# Mutating a nanobody against a DUF2922 protein

Our target was a DUF2922 domain-containing protein from Eubacteriales, possibly just one domain of it. The site spanned a strand, a helix and the loop following that helix.

Target sequence: MAITTKKVLRMTFSNAAGKAVTISLNQPKEGITVAEIESVMDQIISKDIFFTSGGGLVSKRDIKIVDTTTEDLYEQPEG

Starting nanobody: QVQLQESGGGLVQAGGSLRLSCAASGSSAIFAIMGWYRQAPGKLRELVAAISRKGIAKYADSVKGRFTISRDNAKNTVYLQMNSLKAEDTAVYYCNALQETHDGWQAYWGQGTQVTVSS

Co-folded model of the target and the binder:
């Protein structure tokens, strides 16, 4: 039986069409601040490095940490 | 698990050159965007350059004309050629890769490589 934990940083933007676009980062650095995340998101917007079907990214919408714990209750025996 | 490994950092005199490399492992997918950020002590992480799968590059104003980003899709590797280095370029340089998924985008970061420019 194994227990794992996983943190995912989710950064959501609005594109030019008004649709949400989310960039996920697994296992963000411990101690990362909102200011650091906002700075990277702002630069992604200002440098126009993304292309989406609804146009470029124009604003920040949401920043979340999603914390997930998984417990494996069965492992297939080796044959 | 996708992992990004930077190399090529070091100490160099002002006016000198370095070439950074970042190789991705754990995936055969060609990333939509790869790039470089840098962070000096006490400052926020700054975008340096990004390059699309098709080779379209974007640069921070502070490095235009001095730095060149390129990628080798067959090797899942991105490079940063840094010429005419200045003391202000001293930072830890981080590799970044972005992969499109069904539900959005997945980002990956390297652990960083130190670049120190001495006068």
């Amino acid at each position: 039986m194994a227990i794992t934990t996983k943190k995912v940083l989710r950064m959501t933007f609005s594109n030019a069409a008004g649709k949400a676009v989310t960039i996920s980062l697994n296992q963000p650095k411990e101690g990362i601040t909102v200011a650091e995340i906002e700075s990277v998101m702002d630069q992604i917007i200002s440098k126009d490095i993304f292309f989406t079907s609804g146009g470029g990214l124009v604003s920040k919408r949401d920043i979340k940490i999603v914390d997930t714990t998984t417990e494996d209750l069965y492992e297939q025996p080796e044959g | 698990q996708v992992q990004l490994q930077e190399s090529g950092g070091g100490l160099v005199q002002a006016g000198g050159s370095l070439r950074l490399s970042c190789a991705a492992s754990g995936s055969s997918a060609i990333f939509a965007i790869m790039g470089w950020y840098r962070q000096a002590p006490g400052k926020l992480r700054e975008l340096v350059a990004a390059i699309s799968r098709k080779g379209i590059a974007k640069y921070a104003d502070s490095v235009k004309g001095r730095f060149t980003i390129s990628r080798d899709n067959a090797k899942n590797t991105v490079y940063l050629q840094m010429n005419s280095l200045k003391a202000e370029d001293t930072a830890v340089y981080y590799c970044n890769a972005l992969q499109e998924t069904h539900d959005g985008w997945q980002a990956y970061w390297g652990q960083g490589t130190q670049v120190t420019v001495s006068s």

No experiment stands behind what follows: structures and binding outcomes alike are predictions. Numbering runs sequentially along each chain, without an antibody scheme, and residues are the nanobody's unless marked as the target's.

At the start, CDR3 paired with the target's strand, the framework lay against its helix, and CDR2 met its loop. A script made each candidate from the current lead, initially this starting design.

## p.Tyr108Lys

We begin in CDR3, where Tyr108 only grazed target Leu25. The lysine candidate's affinity was estimated to be far below the current lead's. It had no reliable pose, and so faint an original contact does not explain the loss.

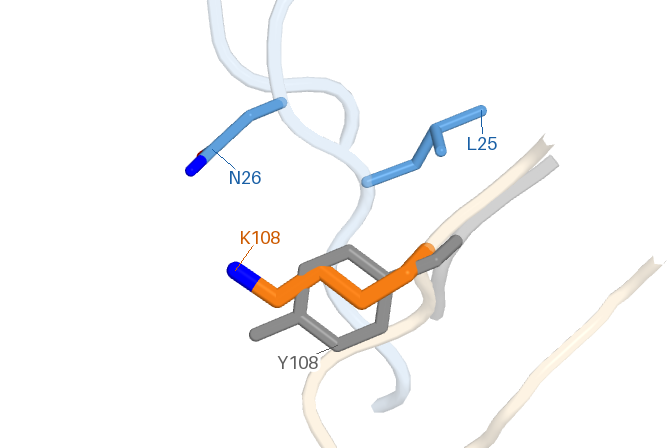
Here is p.Tyr108Lys near target Leu25 and Asn26, with the old side chain gray, the new one orange and target residues blue. In every panel, a dashed line is a polar contact in that particular model; the description keeps to bonds found in a majority of the models.

## p.Ile33Leu and p.Ala107Pro

Ile33 in CDR1 rested on target Phe50, while Ala107 in CDR3 touched target Leu25 and hydrogen-bonded, backbone to backbone, with target Ser24. Relative to the current lead, this candidate probably bound much worse. No dependable pose emerged. Proline lacks a backbone NH and may have disrupted strand pairing, although the leucine could also have contributed.

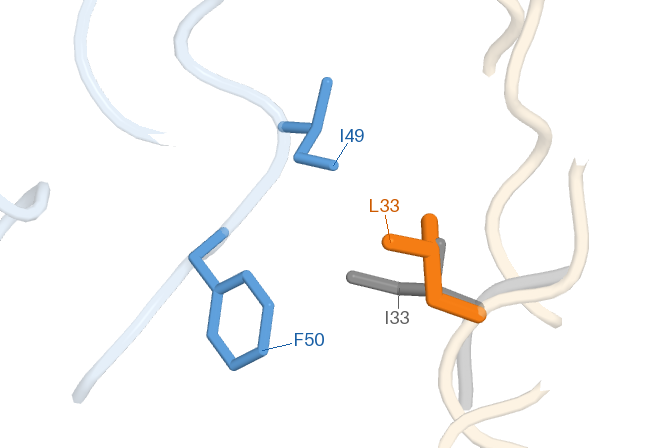
The p.Ile33Leu change, overlaid on the earlier pose, appears beside target Ile49 and Phe50.

## p.Lys58Arg and p.Trp105Tyr

Lys58 in CDR2 touched target Ile49 and made a salt bridge and a hydrogen bond with target Asp48. Trp105 in CDR3 lay against target Ile23 and Phe50, its backbone paired with target Thr22 and Ser24. These mutations were predicted to stabilize the complex, and the candidate became the lead.

Arg58 lost the salt bridge but added target Phe51. Tyr105 kept the old contacts and added target Val21, while Leu98 reached target Ile23. Broader nonpolar contact may have helped, though neither mutation can be credited alone.

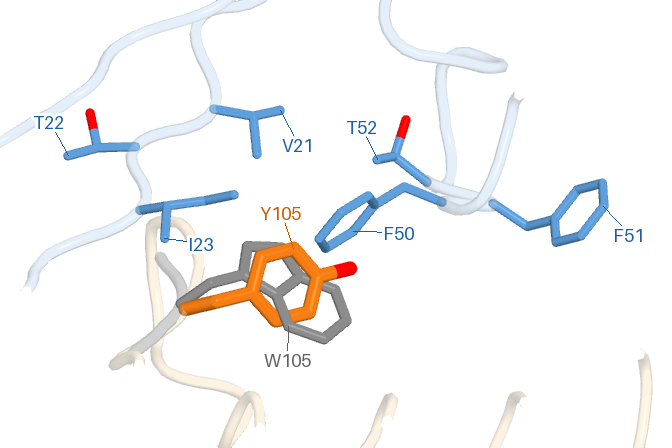
We see p.Trp105Tyr with target Val21, Ile23 and Phe50.

## p.Arg58Phe and p.Tyr105Thr

Arg58 had hydrogen-bonded to the backbone of target Asp48, and Tyr105 had covered target Val21, Ile23 and Phe50. In the model, these mutations greatly weakened binding. The pose was uncertain. Phenylalanine cannot donate that hydrogen bond and threonine covers less surface, so either could have been responsible.

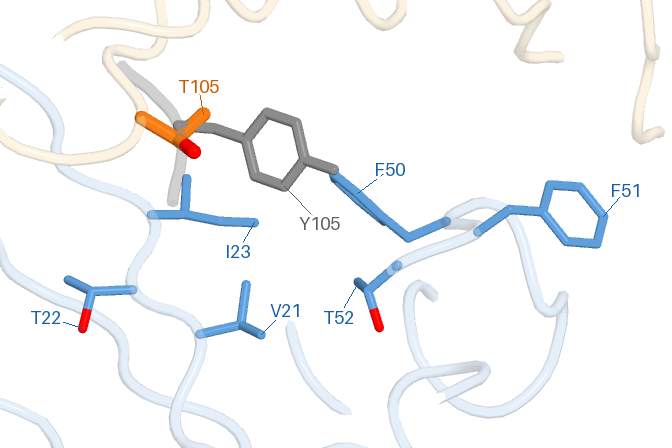
Overlaid on the earlier pose, p.Tyr105Thr faces target Val21, Ile23 and Phe50.

## p.Arg58Ser and p.Tyr105Gln

The same residues, one on the target's loop and one on its strand, now became serine and glutamine. Predicted binding was severely impaired. No convincing pose remained, perhaps because both replacements offered less nonpolar surface.

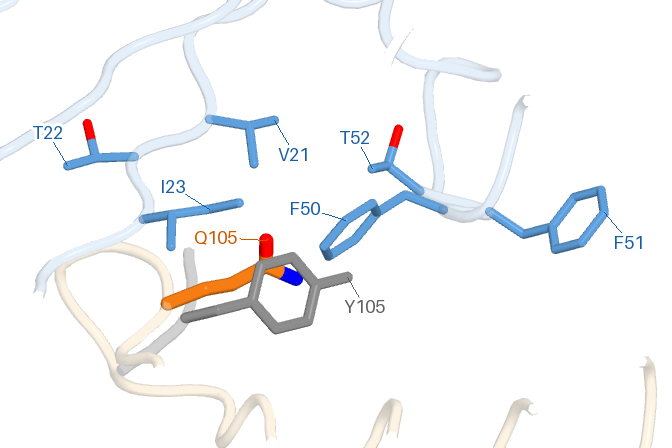
This overlay on the earlier pose shows p.Tyr105Gln near target Ile23 and Phe50.

## p.Tyr105Gln

Here only the ring covering target Val21, Ile23 and Phe50 was replaced. The candidate's modelled grip loosened sharply. Again there was no trustworthy pose, so glutamine alone sufficed for the loss. A polar amide was presumably a poor partner for that hydrophobic patch.

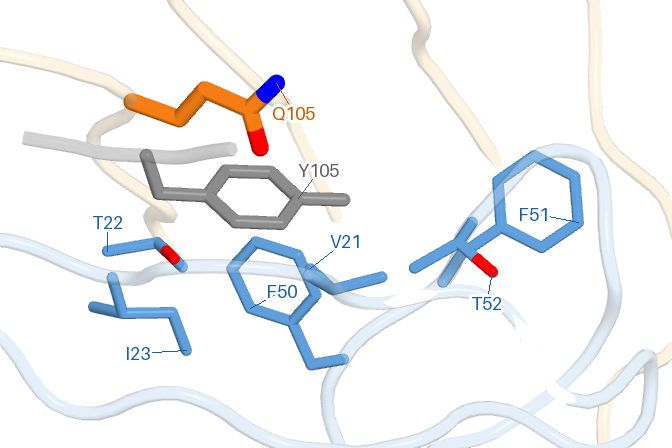
The single mutation p.Tyr105Gln is drawn with target Val21, Ile23 and Phe50.

## p.Tyr105Arg and p.Ala107Ile

Tyr105 and Ala107 both paired with the backbone of target Ser24. This candidate's estimated affinity fell far short of the current lead's. It could not be placed reliably. Charge on the hydrophobic patch, or crowding by branched isoleucine, might explain that.

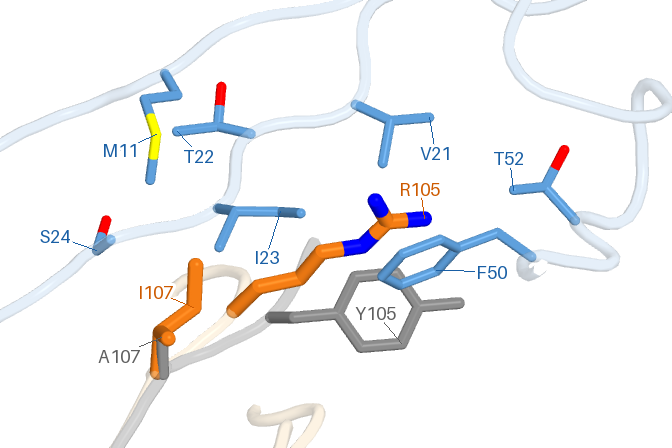
Laid onto the earlier pose, p.Tyr105Arg and p.Ala107Ile appear with target Met11, Ile23, Ser24 and Phe50.

## p.Ala50Val and p.Tyr105Gly

Ala50 in CDR2 touched target Ile49, and Tyr105 still covered the hydrophobic patch. Compared with the current lead, the candidate probably bound far worse. Its pose was unresolved. Glycine removes the ring and adds flexibility, a plausible cause, but valine's share was unknown.

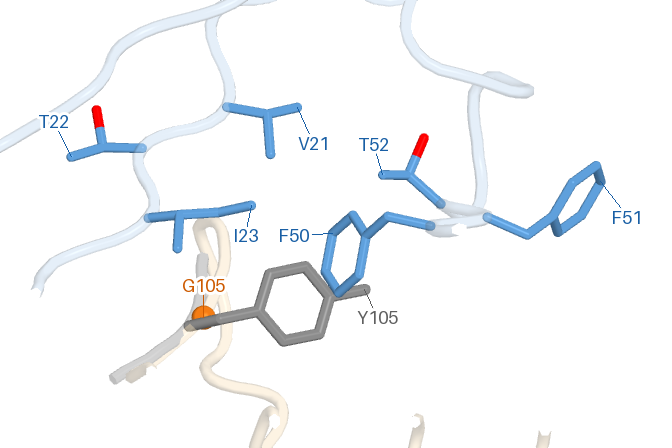
Here p.Tyr105Gly is shown near target Val21, Ile23 and Phe50.

## p.Ser52Asn and p.Arg58Thr

In CDR2, Ser52 had no steady contact, whereas Arg58 met target Asp48, Ile49 and Phe51. The computed outcome was a more stable complex, and this candidate took the lead.

Asn52 now lay against target Ile49 and Phe51. Thr58 gave up the hydrogen bond but touched target Lys47 and Ile49, and Tyr59's backbone bonded to target Lys47. Together, the mutations seemed to spread contact along the loop.

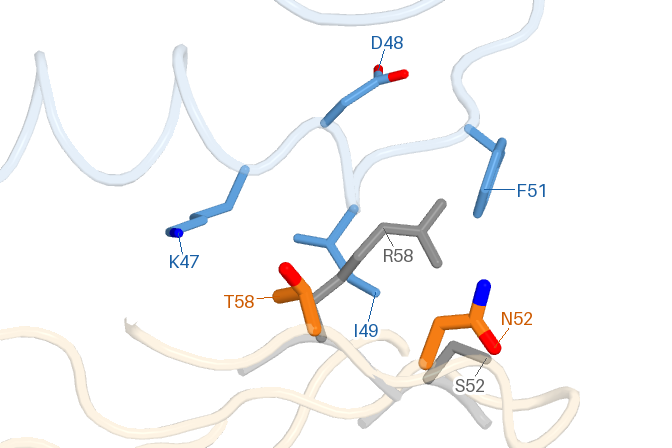
We see p.Ser52Asn and p.Arg58Thr with target Lys47, Asp48, Ile49 and Phe51.

## p.Ala107Met

Ala107 had offered target Leu25 only a methyl group. Methionine was predicted to strengthen binding and was carried forward.

It kept the backbone pairing with target Ser24 and reached target Met11 and Ile23 instead of Leu25. This flexible, nonpolar chain probably filled space that alanine left empty, outweighing a lost salt bridge between Asp103 and target Arg10.

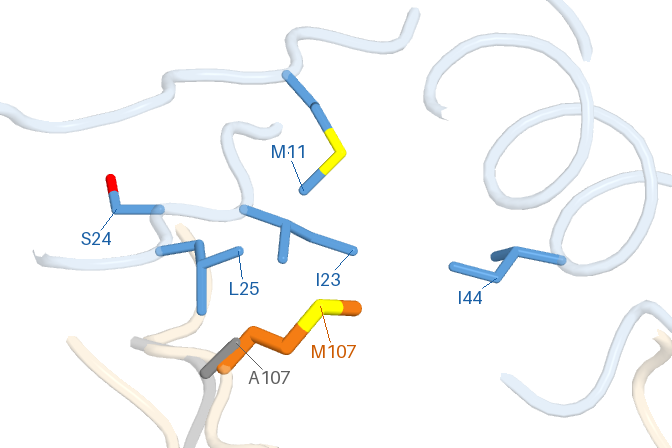
The p.Ala107Met side chain appears among target Met11, Ile23, Ser24 and Leu25.

## p.Ala50Ile and p.Tyr105Arg

Ala50 by now only brushed target Ile49, while Tyr105 retained its contacts. Binding was computed to be badly impaired.

Ile50 touched target Ile49, and framework residues Leu44 and Trp109 gained helix contacts. Arg105, however, lost target Phe50 and the backbone bond to target Thr22. Those losses likely mattered more, though the mutations were not separated.

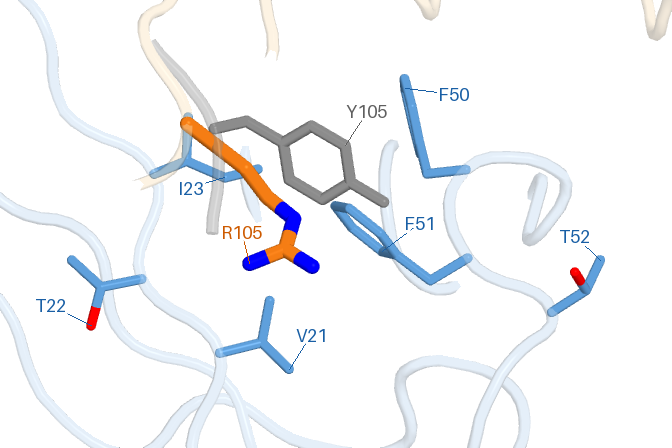
Here p.Tyr105Arg is drawn beside target Val21, Thr22, Ile23 and Phe50.

## p.Ile51Asn and p.Asp103Trp

Ile51 in CDR2 skimmed target Ile49, and Asp103 in CDR3 skimmed target Thr22. The predicted grip neither tightened nor loosened appreciably, so the lead stayed. Asn51 remained marginal, and Trp103 settled against target Ser24, a small polar residue that probably offered the ring little.

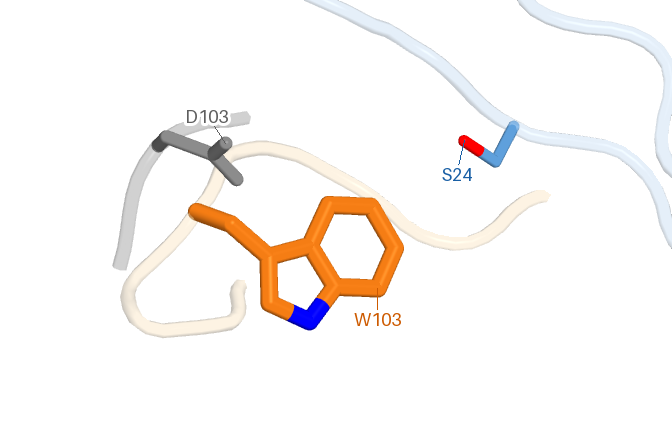
This view shows p.Asp103Trp with target Ser24.

## p.Met107His

Met107 nestled against target Met11 and Ile23. With histidine, affinity was estimated to be much lower than the current lead's. No credible pose was found. A rigid, polar ring presumably fitted badly where alanine and methionine had both been accommodated.

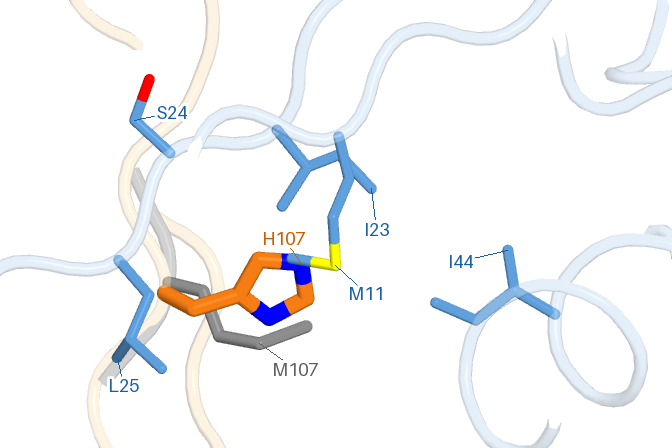
Superimposed on the earlier pose, p.Met107His sits near target Met11 and Ile23.

## p.Thr58Asn and p.Gly104Phe

Thr58 touched target Lys47 and Ile49, and Gly104 in CDR3 hardly met target Thr22. This candidate probably bound about as well as the current lead, which was kept.

Asn58 hydrogen-bonded to the backbone of target Lys47, Phe104 touched target Thr22 and Ser24, and Ile56 reached target Phe51. Tyr59 lost its hydrogen bond, so gains and losses may have cancelled.

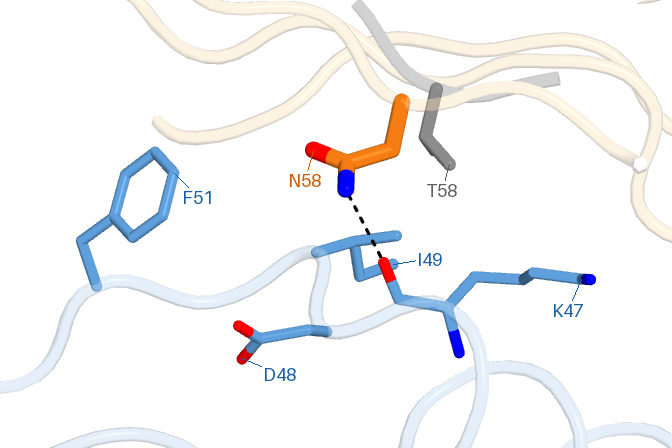
We see p.Thr58Asn beside target Lys47, Asp48 and Ile49.

## p.Gln99Glu

Gln99 in CDR3 had no lasting target contact. Glutamate left the complex's predicted stability essentially unchanged and was not retained. It made no steady contact either, so its charge apparently found no partner.

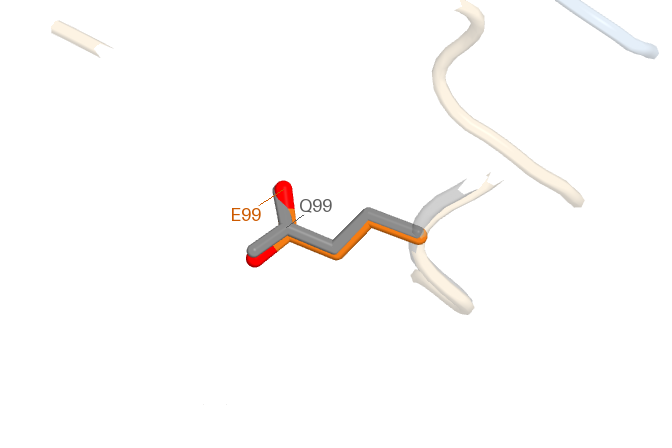
The p.Gln99Glu change is shown with no target residue near enough to draw.

## p.Arg53Ser

Arg53 in CDR2 likewise made no steady contact. Serine left modelled binding roughly as it was, and the lead stood. It too stayed off the target, suggesting that this position contributed little.

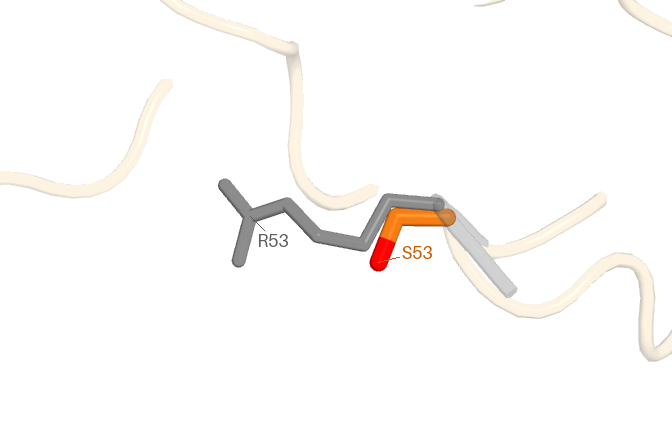
Here is p.Arg53Ser, with no target residue close enough to include.

## p.Thr58Gly and p.Leu98Trp

Thr58 rested on target Lys47 and Ile49, and Leu98 in CDR3 on target Ile23 and Phe50. Predicted binding was impaired.

Trp98 additionally reached target Ile44 and Leu57, but Gly58 scarcely touched the loop. Tyr105 lost target Phe50, and Leu44 lost target Ser39. The bulky indole may have displaced neighbours, or the missing threonine may have cost more than it gained.

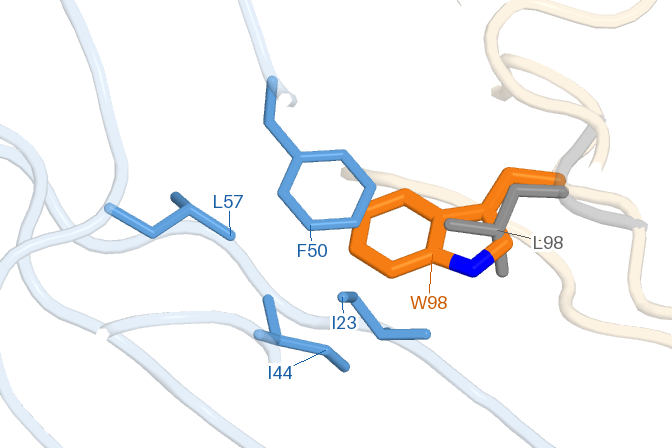
The p.Leu98Trp change appears among target Ile23, Ile44, Phe50 and Leu57.

## p.Thr58Arg and p.Leu98Tyr

The same pair, on the target's loop and hydrophobic patch, now became arginine and tyrosine. The modelled grip tightened, making this candidate the lead.

Arg58 regained the backbone of target Asp48 and touched target Ile49 and Phe51, though Tyr59 lost its hydrogen bond. Tyr98 kept leucine's partners, perhaps covering them more fully. Neither mutation was tested alone.

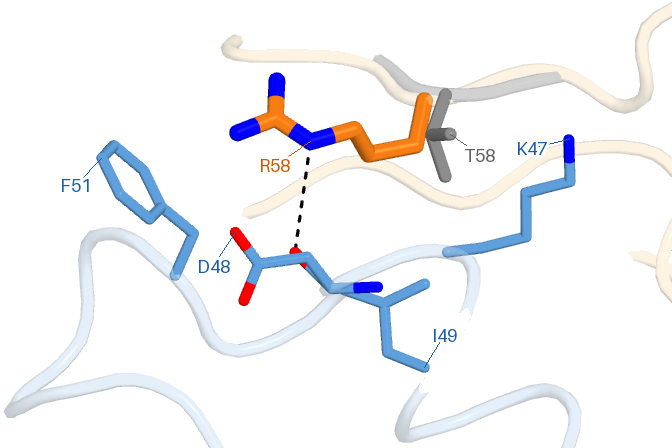
We see p.Thr58Arg with target Asp48, Ile49 and Phe51.

## What this target wants

That last candidate was the best overall, predicted to bind far better than the start, with a confidently modelled interface. It carried p.Ser52Asn, p.Lys58Arg, p.Leu98Tyr, p.Trp105Tyr and p.Ala107Met.

Final nanobody: QVQLQESGGGLVQAGGSLRLSCAASGSSAIFAIMGWYRQAPGKLRELVAAINRKGIARYADSVKGRFTISRDNAKNTVYLQMNSLKAEDTAVYYCNAYQETHDGYQMYWGQGTQVTVSS

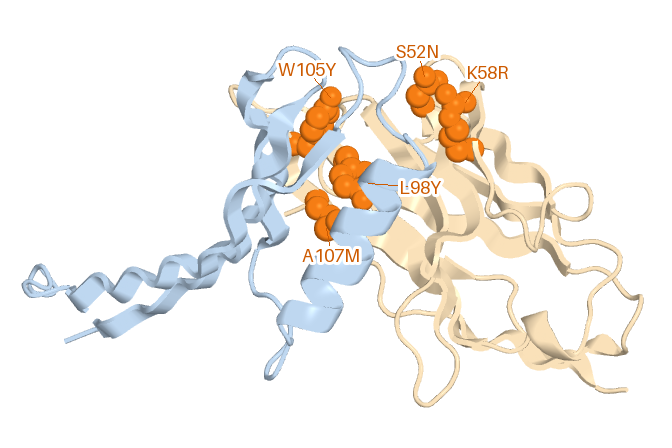
The final complex shows the target in pale blue, the nanobody in pale orange and the changed side chains as orange spheres.

The predictions favored a CDR3 whose backbone paired with target Thr22 and Ser24 while its side chains covered the hydrophobic patch. That meant an aromatic ring at 105, flexible nonpolar methionine at 107, and leucine or tyrosine at 98, with Ile33 also meeting target Phe50.

At the target's loop, arginine at 58 supplied both a hydrogen bond and nonpolar contact, though smaller polar residues worked in some combinations. Framework residues Tyr37, Leu44, Arg45, Leu47 and Trp109 held the helix, and Asp61 formed a salt bridge with target Lys47.

The predictions argued against glutamine at 105, histidine at 107 and lysine at 108. Small or charged residues at 105, and proline or isoleucine at 107, also looked risky, although they appeared only alongside other mutations.